Designing an antibody Fv against sporulation protein YabP

This site on YabP, a sporulation protein from Eubacteriales, posed a problem of mixed chemistry. Arginines and a glutamate lay among hydrophobic side chains and glycine-containing loops, so a binder had to accommodate charge, nonpolar surface and exposed backbone at once.

Target sequence: MGFLEKLIRKKAPNGATAKRSRAMELHGQAIKYVTERVDENDNVVGRGGSISVRNGELLLFSSDKILLRADIASLDASYLLSGDGVVLTAPNLEEEGKERRYVAYFVYYRK

Starting Fv: VH: EVQLVESGGGLVKPGGSLRLSCAASGFTFSDYWMSWVRQTPEKRLEWVATIWDDGDTKYFPDSVQGRFTISRDNAKNSLYLQMNSLRAEDTAVYYCARHGSSKSTGDMDSWGQGTTVTVSS VL: DIVMTQTPLSLSVTPGQPASISCKSSQSLLQSGFSPLLNWYLQKPGQSPQLLIYLLSRRASGVPDRFSGSGSGTDFTLKISRVEAEDVGVYYCLQDSGKTYTFGGGTKVEIK

Predicted starting complex, target first:
């Protein structure tokens, strides 16, 4: 078995599984509020709530409703440089895949 | 309809081994995390193991870590629990449970009927 | 590790009267940055547990609106506004950390 064949057979774990493992860092995170940028303005679209991760999906719950349900494979989650929130960009499965970009601000960052 | 049917329970001596099976139907088994939860004779519920849909990511409480192994065969819609080095405190009814989607249900939204494991001399 | 303590251990309720079941965590979930990912289950006599409430306060499909969940910090409550005969059984809370799961000790509800 050649060197390249050994490298191929030892490929990194499934990318979807690794992405879900990293998304688990957000599971159970308490949310202060959620904003959405519209025409250069940040509008508050939810208060309170949580993030949960299960079965390859991320759920952003705020204001007693599901603001975002995202397939983690199609999710971009980027922490704010300040460390006090996360930018979530994904097709929203609650809205038949309409692209959404929310900023979810943490009560406390639990890490 | 979602169905989970456990089997393989029985009487076993301390230090023995037993393998439980759970047959799943009525949903796309390969999309779901699965768990085993046991109920002691005192009616306490204790989580025992979780396996992700990928078959590789697994979690256990300290009480069974190193003694129990969870596995699945997605082609056969089957979940398994291998129990080794059994102790009297492992005596319980063992349930197979499906983790629910985030849309409309929470964790462990569907449970089987359970299979009884008795560890006794 | 979080321990979930349920009270009371049992209660006997006249049909039509309210019931309240408490579940208390060993540490404040909010002060640790945890949202209360808390579920409630009912195990009716001779049956497997069934999900009633998830995400602290959301009712599972088919669960009547007489069931409600609430709480914060360390103290969480399941309320039944008007207990009916079919509500008898043992109620359990569950704390979900994603990697580990902790059940409360259970509360038996009976009709007198």
């Amino acid at each position: 078995m050649g060197f390249l064949e050994k490298l191929i057979r030892k490929k990194a774990p499934n990318g979807a599984t690794a992405k879900r493992s990293r998304a688990m860092e957000l599971h159970g995170q308490a949310i202060k509020y959620v904003t959405e940028r519209v025409d250069e303005n940040d509008n508050v679209v939810g208060r309170g709530g949580s993030i949960s991760v299960r079965n390859g999906e991320l759920l952003l719950f705020s204001s007693d409703k599901i603001l975002l349900r995202a397939d983690i494979a199609s999710l971009d989650a980027s922490y704010l440089l300040s460390g006090d929130g996360v930018v979530l960009t994904a097709p929203n499965l609650e809205e038949e895949g309409k692209e959404r970009r929310y900023v979810a601000y943490f009560v406390y960052y639990r890490k | 309809e979602v169905q989970l049917v456990e089997s393989g329970g029985g009487l076993v001596k301390p230090g023995g081994s037993l393998r439980l099976s759970c047959a799943a139907s009525g949903f796309t088994f390969s999309d779901y995390w699965m768990s085993w939860v046991r109920q002691t004779p005192e009616k306490r519920l204790e989580w025992v193991a979780t396996i992700w849909d990928d078959g590789d990511t697994k979690y256990f409480p300290d009480s069974v870590q190193g003694r129990f192994t969870i596995s699945r065969d997605n082609a056969k819609n089957s979940l398994y629990l291998q129990m080794n080095s059994l102790r009297a405190e492992d005596t319980a009814v063992y349930y197979c449970a499906r983790h629910g989607s985030s849309k409309s249900t929470g964790d462990m939204d569907s449970w089987g009927q359970g299979t009884t494991v008795t560890v006794s001399s | 590790d979080i321990v979930m303590t349920q009270t009371p251990l049992s209660l006997s309720v006249t049909p039509g009267q309210p019931a309240s079941i408490s579940c208390k965590s060993s540490q404040s979930l909010l002060q640790s940055g945890f949202s209360p990912l808390l579920n409630w289950y009912l195990q009716k006599p001779g049956q497997s547990p069934q999900l009633l409430i998830y995400l602290l306060s959301r009712r599972a499909s088919g669960v009547p609106d007489r069931f409600s969940g609430s709480g914060s910090g360390t103290d969480f409550t399941l309320k039944i506004s008007r207990v009916e005969a079919e509500d008898v059984g043992v109620y359990y809370c569950l704390q979900d950390s994603g990697k580990t799961y902790t059940f409360g000790g259970g509360t038996k509800v009976e009709i007198k």

All structures and binding effects were computed, with a model rating each interface, and none was measured. Numbering is sequential along each chain, and residues without a heavy-chain or light-chain label belong to the target. Each mutant was compared with the parent, the best design up to that point.

At the start, heavy-chain W52 lay against R20 and M24, and heavy-chain D53 formed a salt bridge with R20. Heavy-chain W33 and CDR-H3 gathered around R54 and N55. CDR-L1 followed the loop from H27 to A30, while CDR-L2 reached F61.

Light-chain L38->T left predicted affinity about the same and was not kept. Neither side chain at this CDR-L1 position held a steady target contact. The pose shifted, bringing light-chain P36 against F61 but parting heavy-chain W33 from R54, so gains and losses may have cancelled.

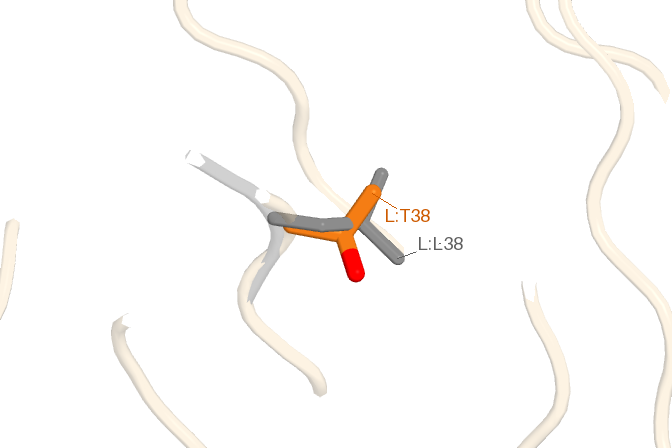
Light-chain L38->T, with the old binder laid onto the new pose; close-ups show old side chains in gray, new ones in orange and any nearby target residues in blue. Each close-up shows one of several predicted models, with close polar atoms joined by dashes; only those that persist from model to model count as bonds in the text.

With light-chain L55->G and R58->E, the modelled interface deteriorated sharply. In the parent, these CDR-L2 residues had grazed L59 and rested against F61, respectively. The mutant could not be placed reliably. Removing a hydrophobic side chain or reversing a charge could each have been responsible.

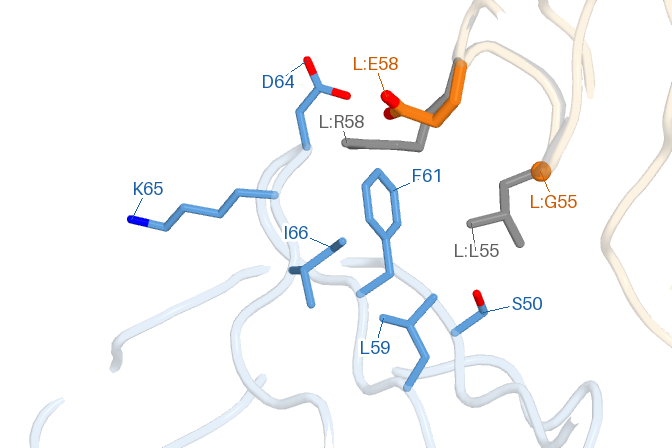
Light-chain L55->G and R58->E laid onto the earlier pose, with S50, L59, F61, D64, K65 and I66.

Light-chain Y101->L made a far poorer predicted binder. The model found no dependable pose, although this CDR-L3 tyrosine had made no steady target contact. The contacts did not explain the loss, but the ring may have supported the neighbouring loops.

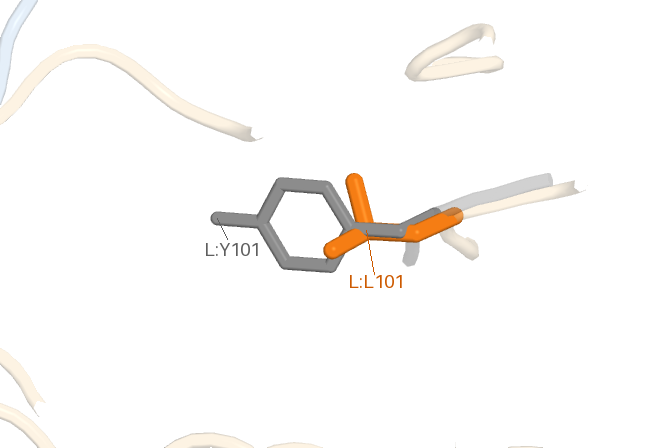
Light-chain Y101->L laid onto the earlier pose, with no target residue close enough to draw.

After light-chain F34->Y, the modelled interaction was essentially unchanged, and the parent stayed. The CDR-L1 phenylalanine had brushed G28 and A30, whereas tyrosine brushed only G28 in a shifted pose. The added hydroxyl found no evident partner.

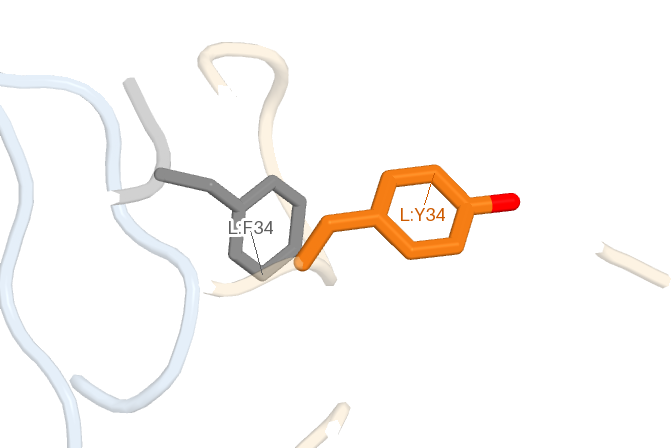
Light-chain F34->Y, with the old binder laid onto the new pose.

Heavy-chain H99->F raised predicted affinity and gave a new parent. The CDR-H3 histidine had lain against R54 and made a backbone hydrogen bond to N55, while phenylalanine only skimmed N55. Nearby, however, heavy-chain W33 gained V53, heavy-chain S102 reached R69, and heavy-chain G106 made a backbone hydrogen bond to R54. The nonpolar ring probably helped by settling its neighbours.

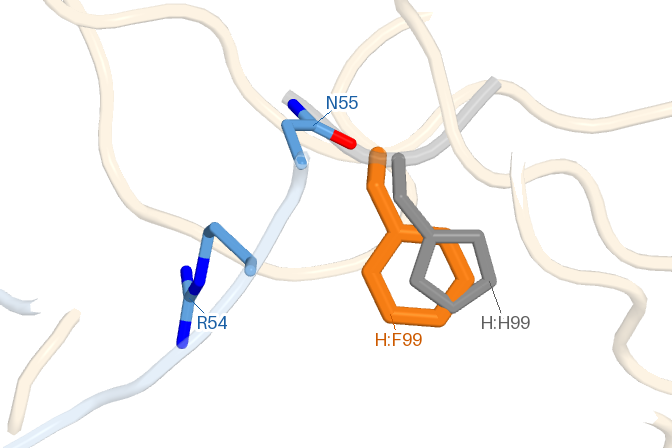
Heavy-chain H99->F with R54 and N55.

The modelled interface improved with heavy-chain S101->K and light-chain S32->K, and both were carried forward. Where the CDR-H3 serine had just reached N55, lysine lay along N55 and E57, plausibly suiting the glutamate's negative charge. The CDR-L1 lysine grazed Y109, whereas its predecessor had no steady contact. The recently gained contacts of heavy-chain S102 and G106 disappeared. Neither substitution was tested alone, so the credit belonged to the pair.

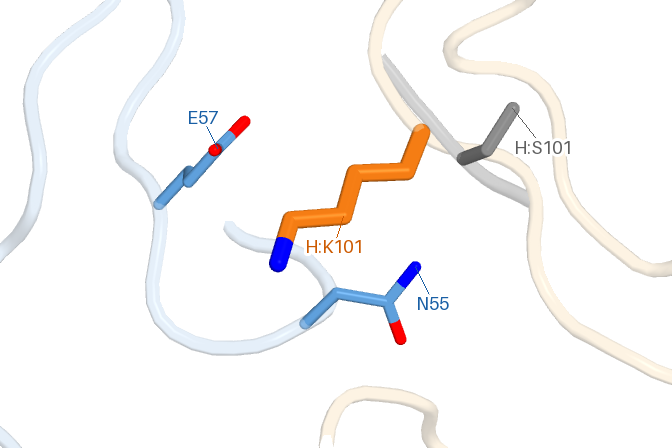
Heavy-chain S101->K with N55 and E57.

Heavy-chain W33->E weakened the modelled interaction. The CDR-H1 tryptophan had covered V53, R54 and N55. Glutamate kept the backbone hydrogen bond to N55 and added salt bridges with R20 and R54, but no longer lay against V53 or R54. Charge pairing apparently could not replace a broad aromatic face, perhaps because burying a carboxylate costs hydration.

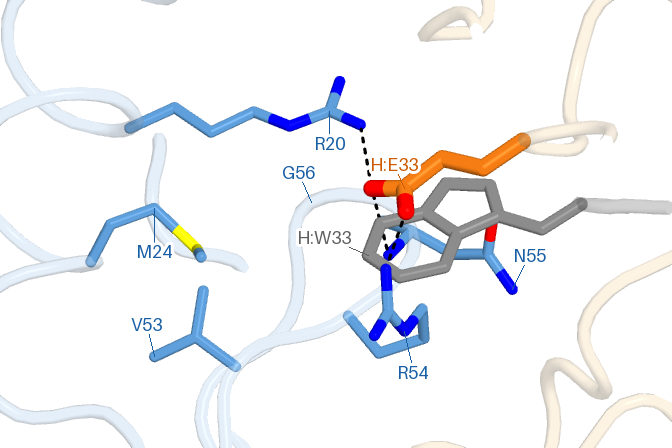
Heavy-chain W33->E with R20, M24 and V53 through G56.

Predicted affinity was lower with light-chain L55->Q. The leucine had by now settled against F61, and glutamine kept that contact while adding a hydrogen bond to S52. A polar amide was probably a poorer neighbour for the phenyl ring, consistent with the earlier loss when glycine replaced this leucine in a double mutant.

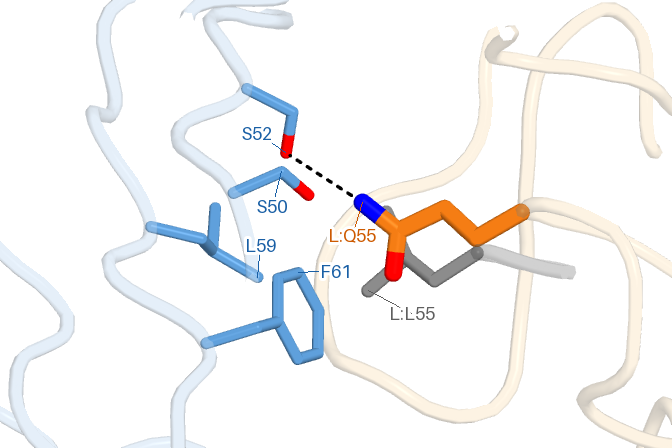
Light-chain L55->Q with S50, S52, L59 and F61.

The heavy-chain D107->N mutant was a poorer predicted binder. Its CDR-H3 salt bridge with R54 gave way to a glancing contact, and heavy-chain W33 lost V53. Since asparagine is nearly the same shape as aspartate, the negative charge was likely what mattered.

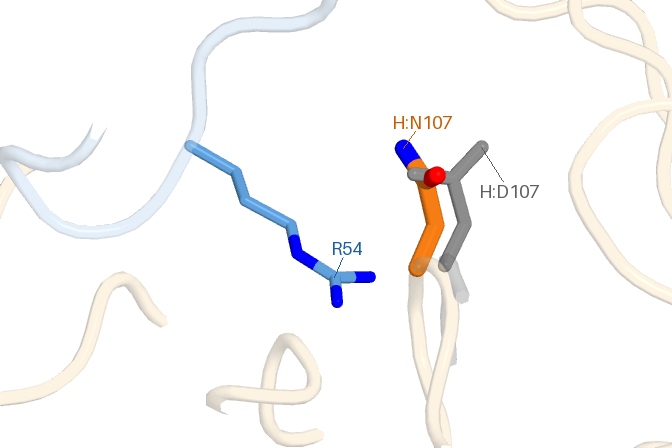
Heavy-chain D107->N with R54.

Heavy-chain Y32->N with light-chain K32->S lowered predicted affinity greatly. The CDR-H1 tyrosine's light touch on N55 vanished, and the restored serine brushed G28 where lysine had brushed Y109. The pose moved, and light-chain S35 lost its backbone hydrogen bond with G28. Either substitution could have driven the shift.

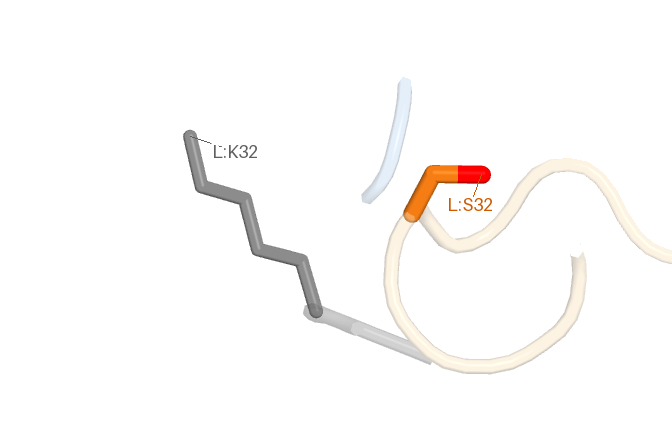
Light-chain K32->S, with the old binder laid onto the new pose.

With light-chain S35->A, the modelled interaction got stronger, and this mutant became the parent. Alanine kept the serine's backbone hydrogen bond with G28 and its fit against A30 and S50, while light-chain F34 gained contact with H27. A methyl group may have suited this close approach better than a hydroxyl with no target partner.

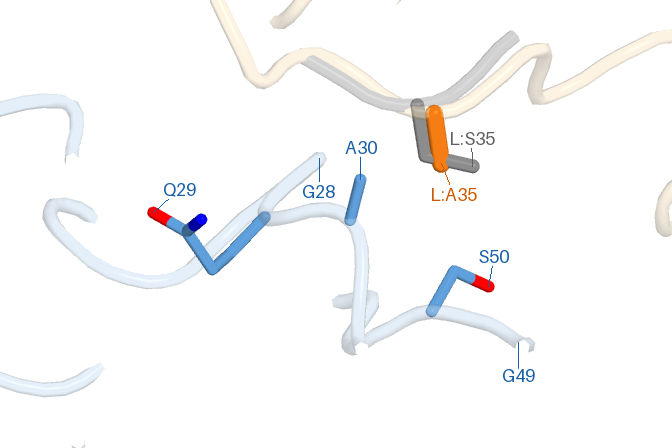
Light-chain S35->A with G28, Q29, A30, G49 and S50.

Heavy-chain T105->S and light-chain D96->S together produced a much poorer predicted binder. The CDR-H3 serine kept the backbone hydrogen bond to R54 and bonded to E57, but lacked threonine's contact with L59. In CDR-L3, the aspartate's hydrogen bond to H27 disappeared. The pose shifted and light-chain G33 lost its backbone bond with A30. Both shortened side chains gave up a contact, so the blame could not be divided.

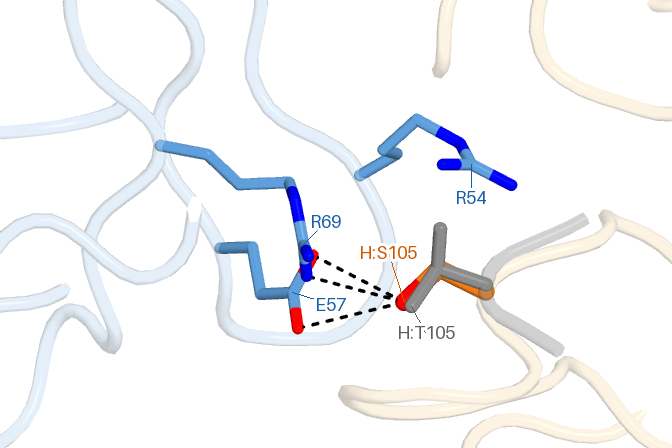
Heavy-chain T105->S, with the old binder laid onto the new pose, beside R54, E57 and R69.

The modelled interface deteriorated greatly with heavy-chain Y32->Q and light-chain Q31->K. The new glutamine hydrogen-bonded to N55, which tyrosine had only brushed, and light-chain position 31 had no steady contact before or after. Yet heavy-chain K101 left E57, and heavy-chain T105 lost its bond to R54. The tyrosine may have braced CDR-H3, though it was never replaced on its own.

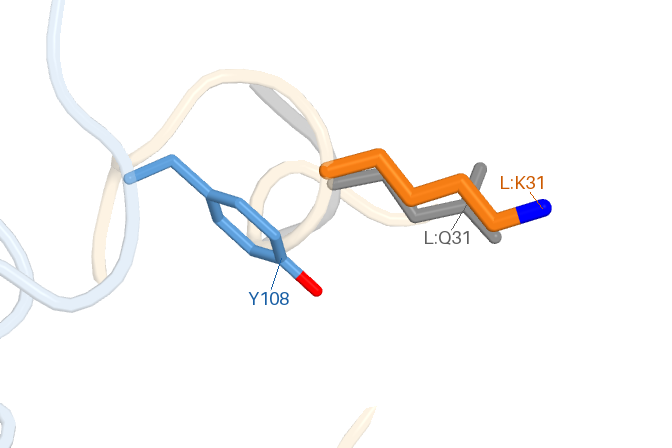
Light-chain Q31->K with Y108.

Light-chain K99->L gave lower predicted affinity. The CDR-L3 lysine had no steady partner, while leucine settled against M24 and H27. The pose shifted, separating heavy-chain W33 from V53 and heavy-chain K101 from N55 and E57. The new hydrophobic contact seemed to come at the expense of the heavy-chain fit.

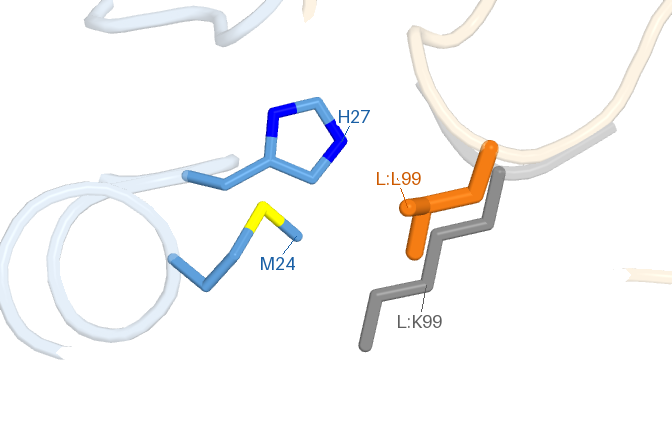
Light-chain K99->L, with the old binder laid onto the new pose, beside M24 and H27.

Light-chain S97->Q made no real difference to the modelled interaction and was not adopted. Neither residue at this CDR-L3 position engaged the target steadily.

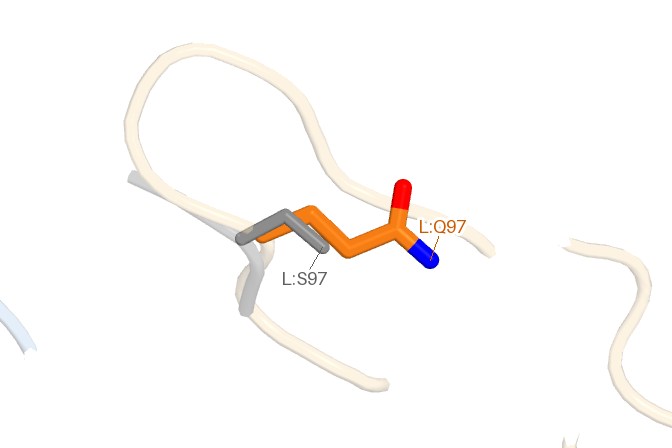
Light-chain S97->Q, with no target residue close enough to draw.

Predicted affinity held level with light-chain G33->N, so glycine remained. Asparagine preserved the backbone hydrogen bond with A30, bonded to the backbone of V107, Y108 and Y109, and lay against V107 and Y108. These additions may only have repaid the cost of dehydrating and ordering the amide.

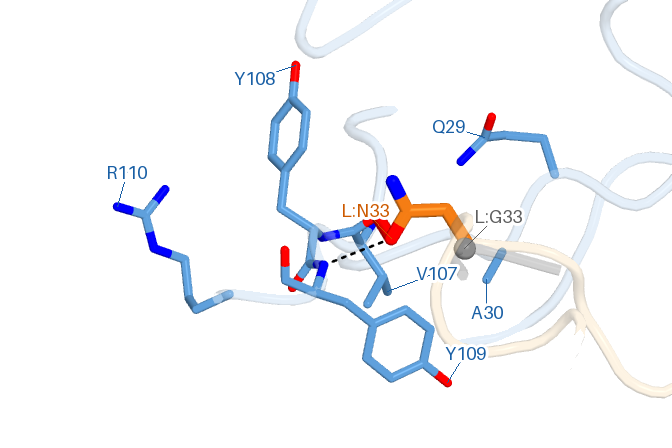
Light-chain G33->N with Q29, A30 and V107 through R110.

Combining heavy-chain W33->E with light-chain Q31->K weakened the modelled interaction. Glutamate again bridged to R20 and R54 and bonded to N55, but the V53 contact was lost, as was the bond from heavy-chain T105 to R54. Light-chain position 31 still had no steady contact. The result echoed that of the glutamate alone, leaving the lysine's role uncertain.

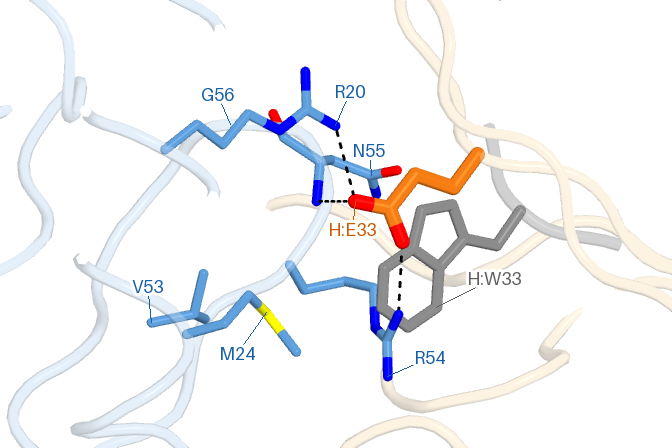
Heavy-chain W33->E with R20, M24 and V53 through G56.

The best design carried heavy-chain H99->F and S101->K with light-chain S32->K and S35->A. It was a far better predicted binder than the start, although confidence in its modelled interface was only moderate.

Final Fv: VH: EVQLVESGGGLVKPGGSLRLSCAASGFTFSDYWMSWVRQTPEKRLEWVATIWDDGDTKYFPDSVQGRFTISRDNAKNSLYLQMNSLRAEDTAVYYCARFGKSKSTGDMDSWGQGTTVTVSS VL: DIVMTQTPLSLSVTPGQPASISCKSSQSLLQKGFAPLLNWYLQKPGQSPQLLIYLLSRRASGVPDRFSGSGSGTDFTLKISRVEAEDVGVYYCLQDSGKTYTFGGGTKVEIK

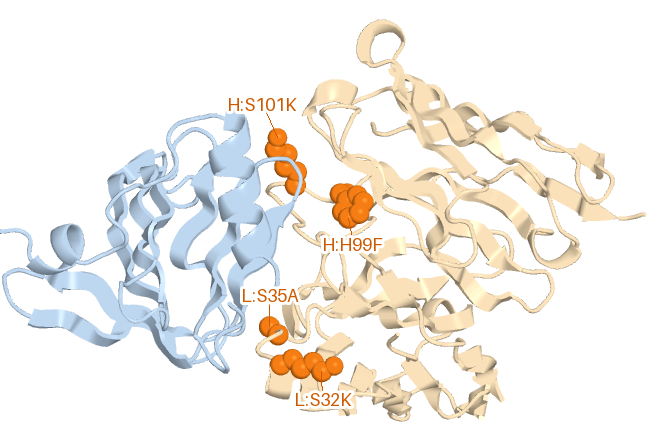
The final complex, with the target in pale blue, the binder in pale orange and side chains that differ from the start as orange spheres.

Around V53, R54 and N55, the predictions favored tryptophan at heavy-chain 33, phenylalanine at heavy-chain 99 and a negative charge at heavy-chain 107. They also favored lysine at heavy-chain 101, beside E57, though only as tested with lysine at light-chain 32. On the light-chain side, they favored hydrophobic leucine at 55 against F61 and small, nonpolar alanine at 35, with CDR-L1 pairing backbone to backbone with G28 and A30. Heavy-chain W52 and D53 met R20 throughout the comparison of first and final designs, but were never varied.

The predictions disfavored trading aromatic or hydrophobic contact for extra polar bonds, neutralizing the partner of R54, and placing leucine at light-chain 99 or 101. Heavy-chain Y32 and T105 and light-chain R58 and D96 appeared safest left alone, although each was changed only in a double mutant.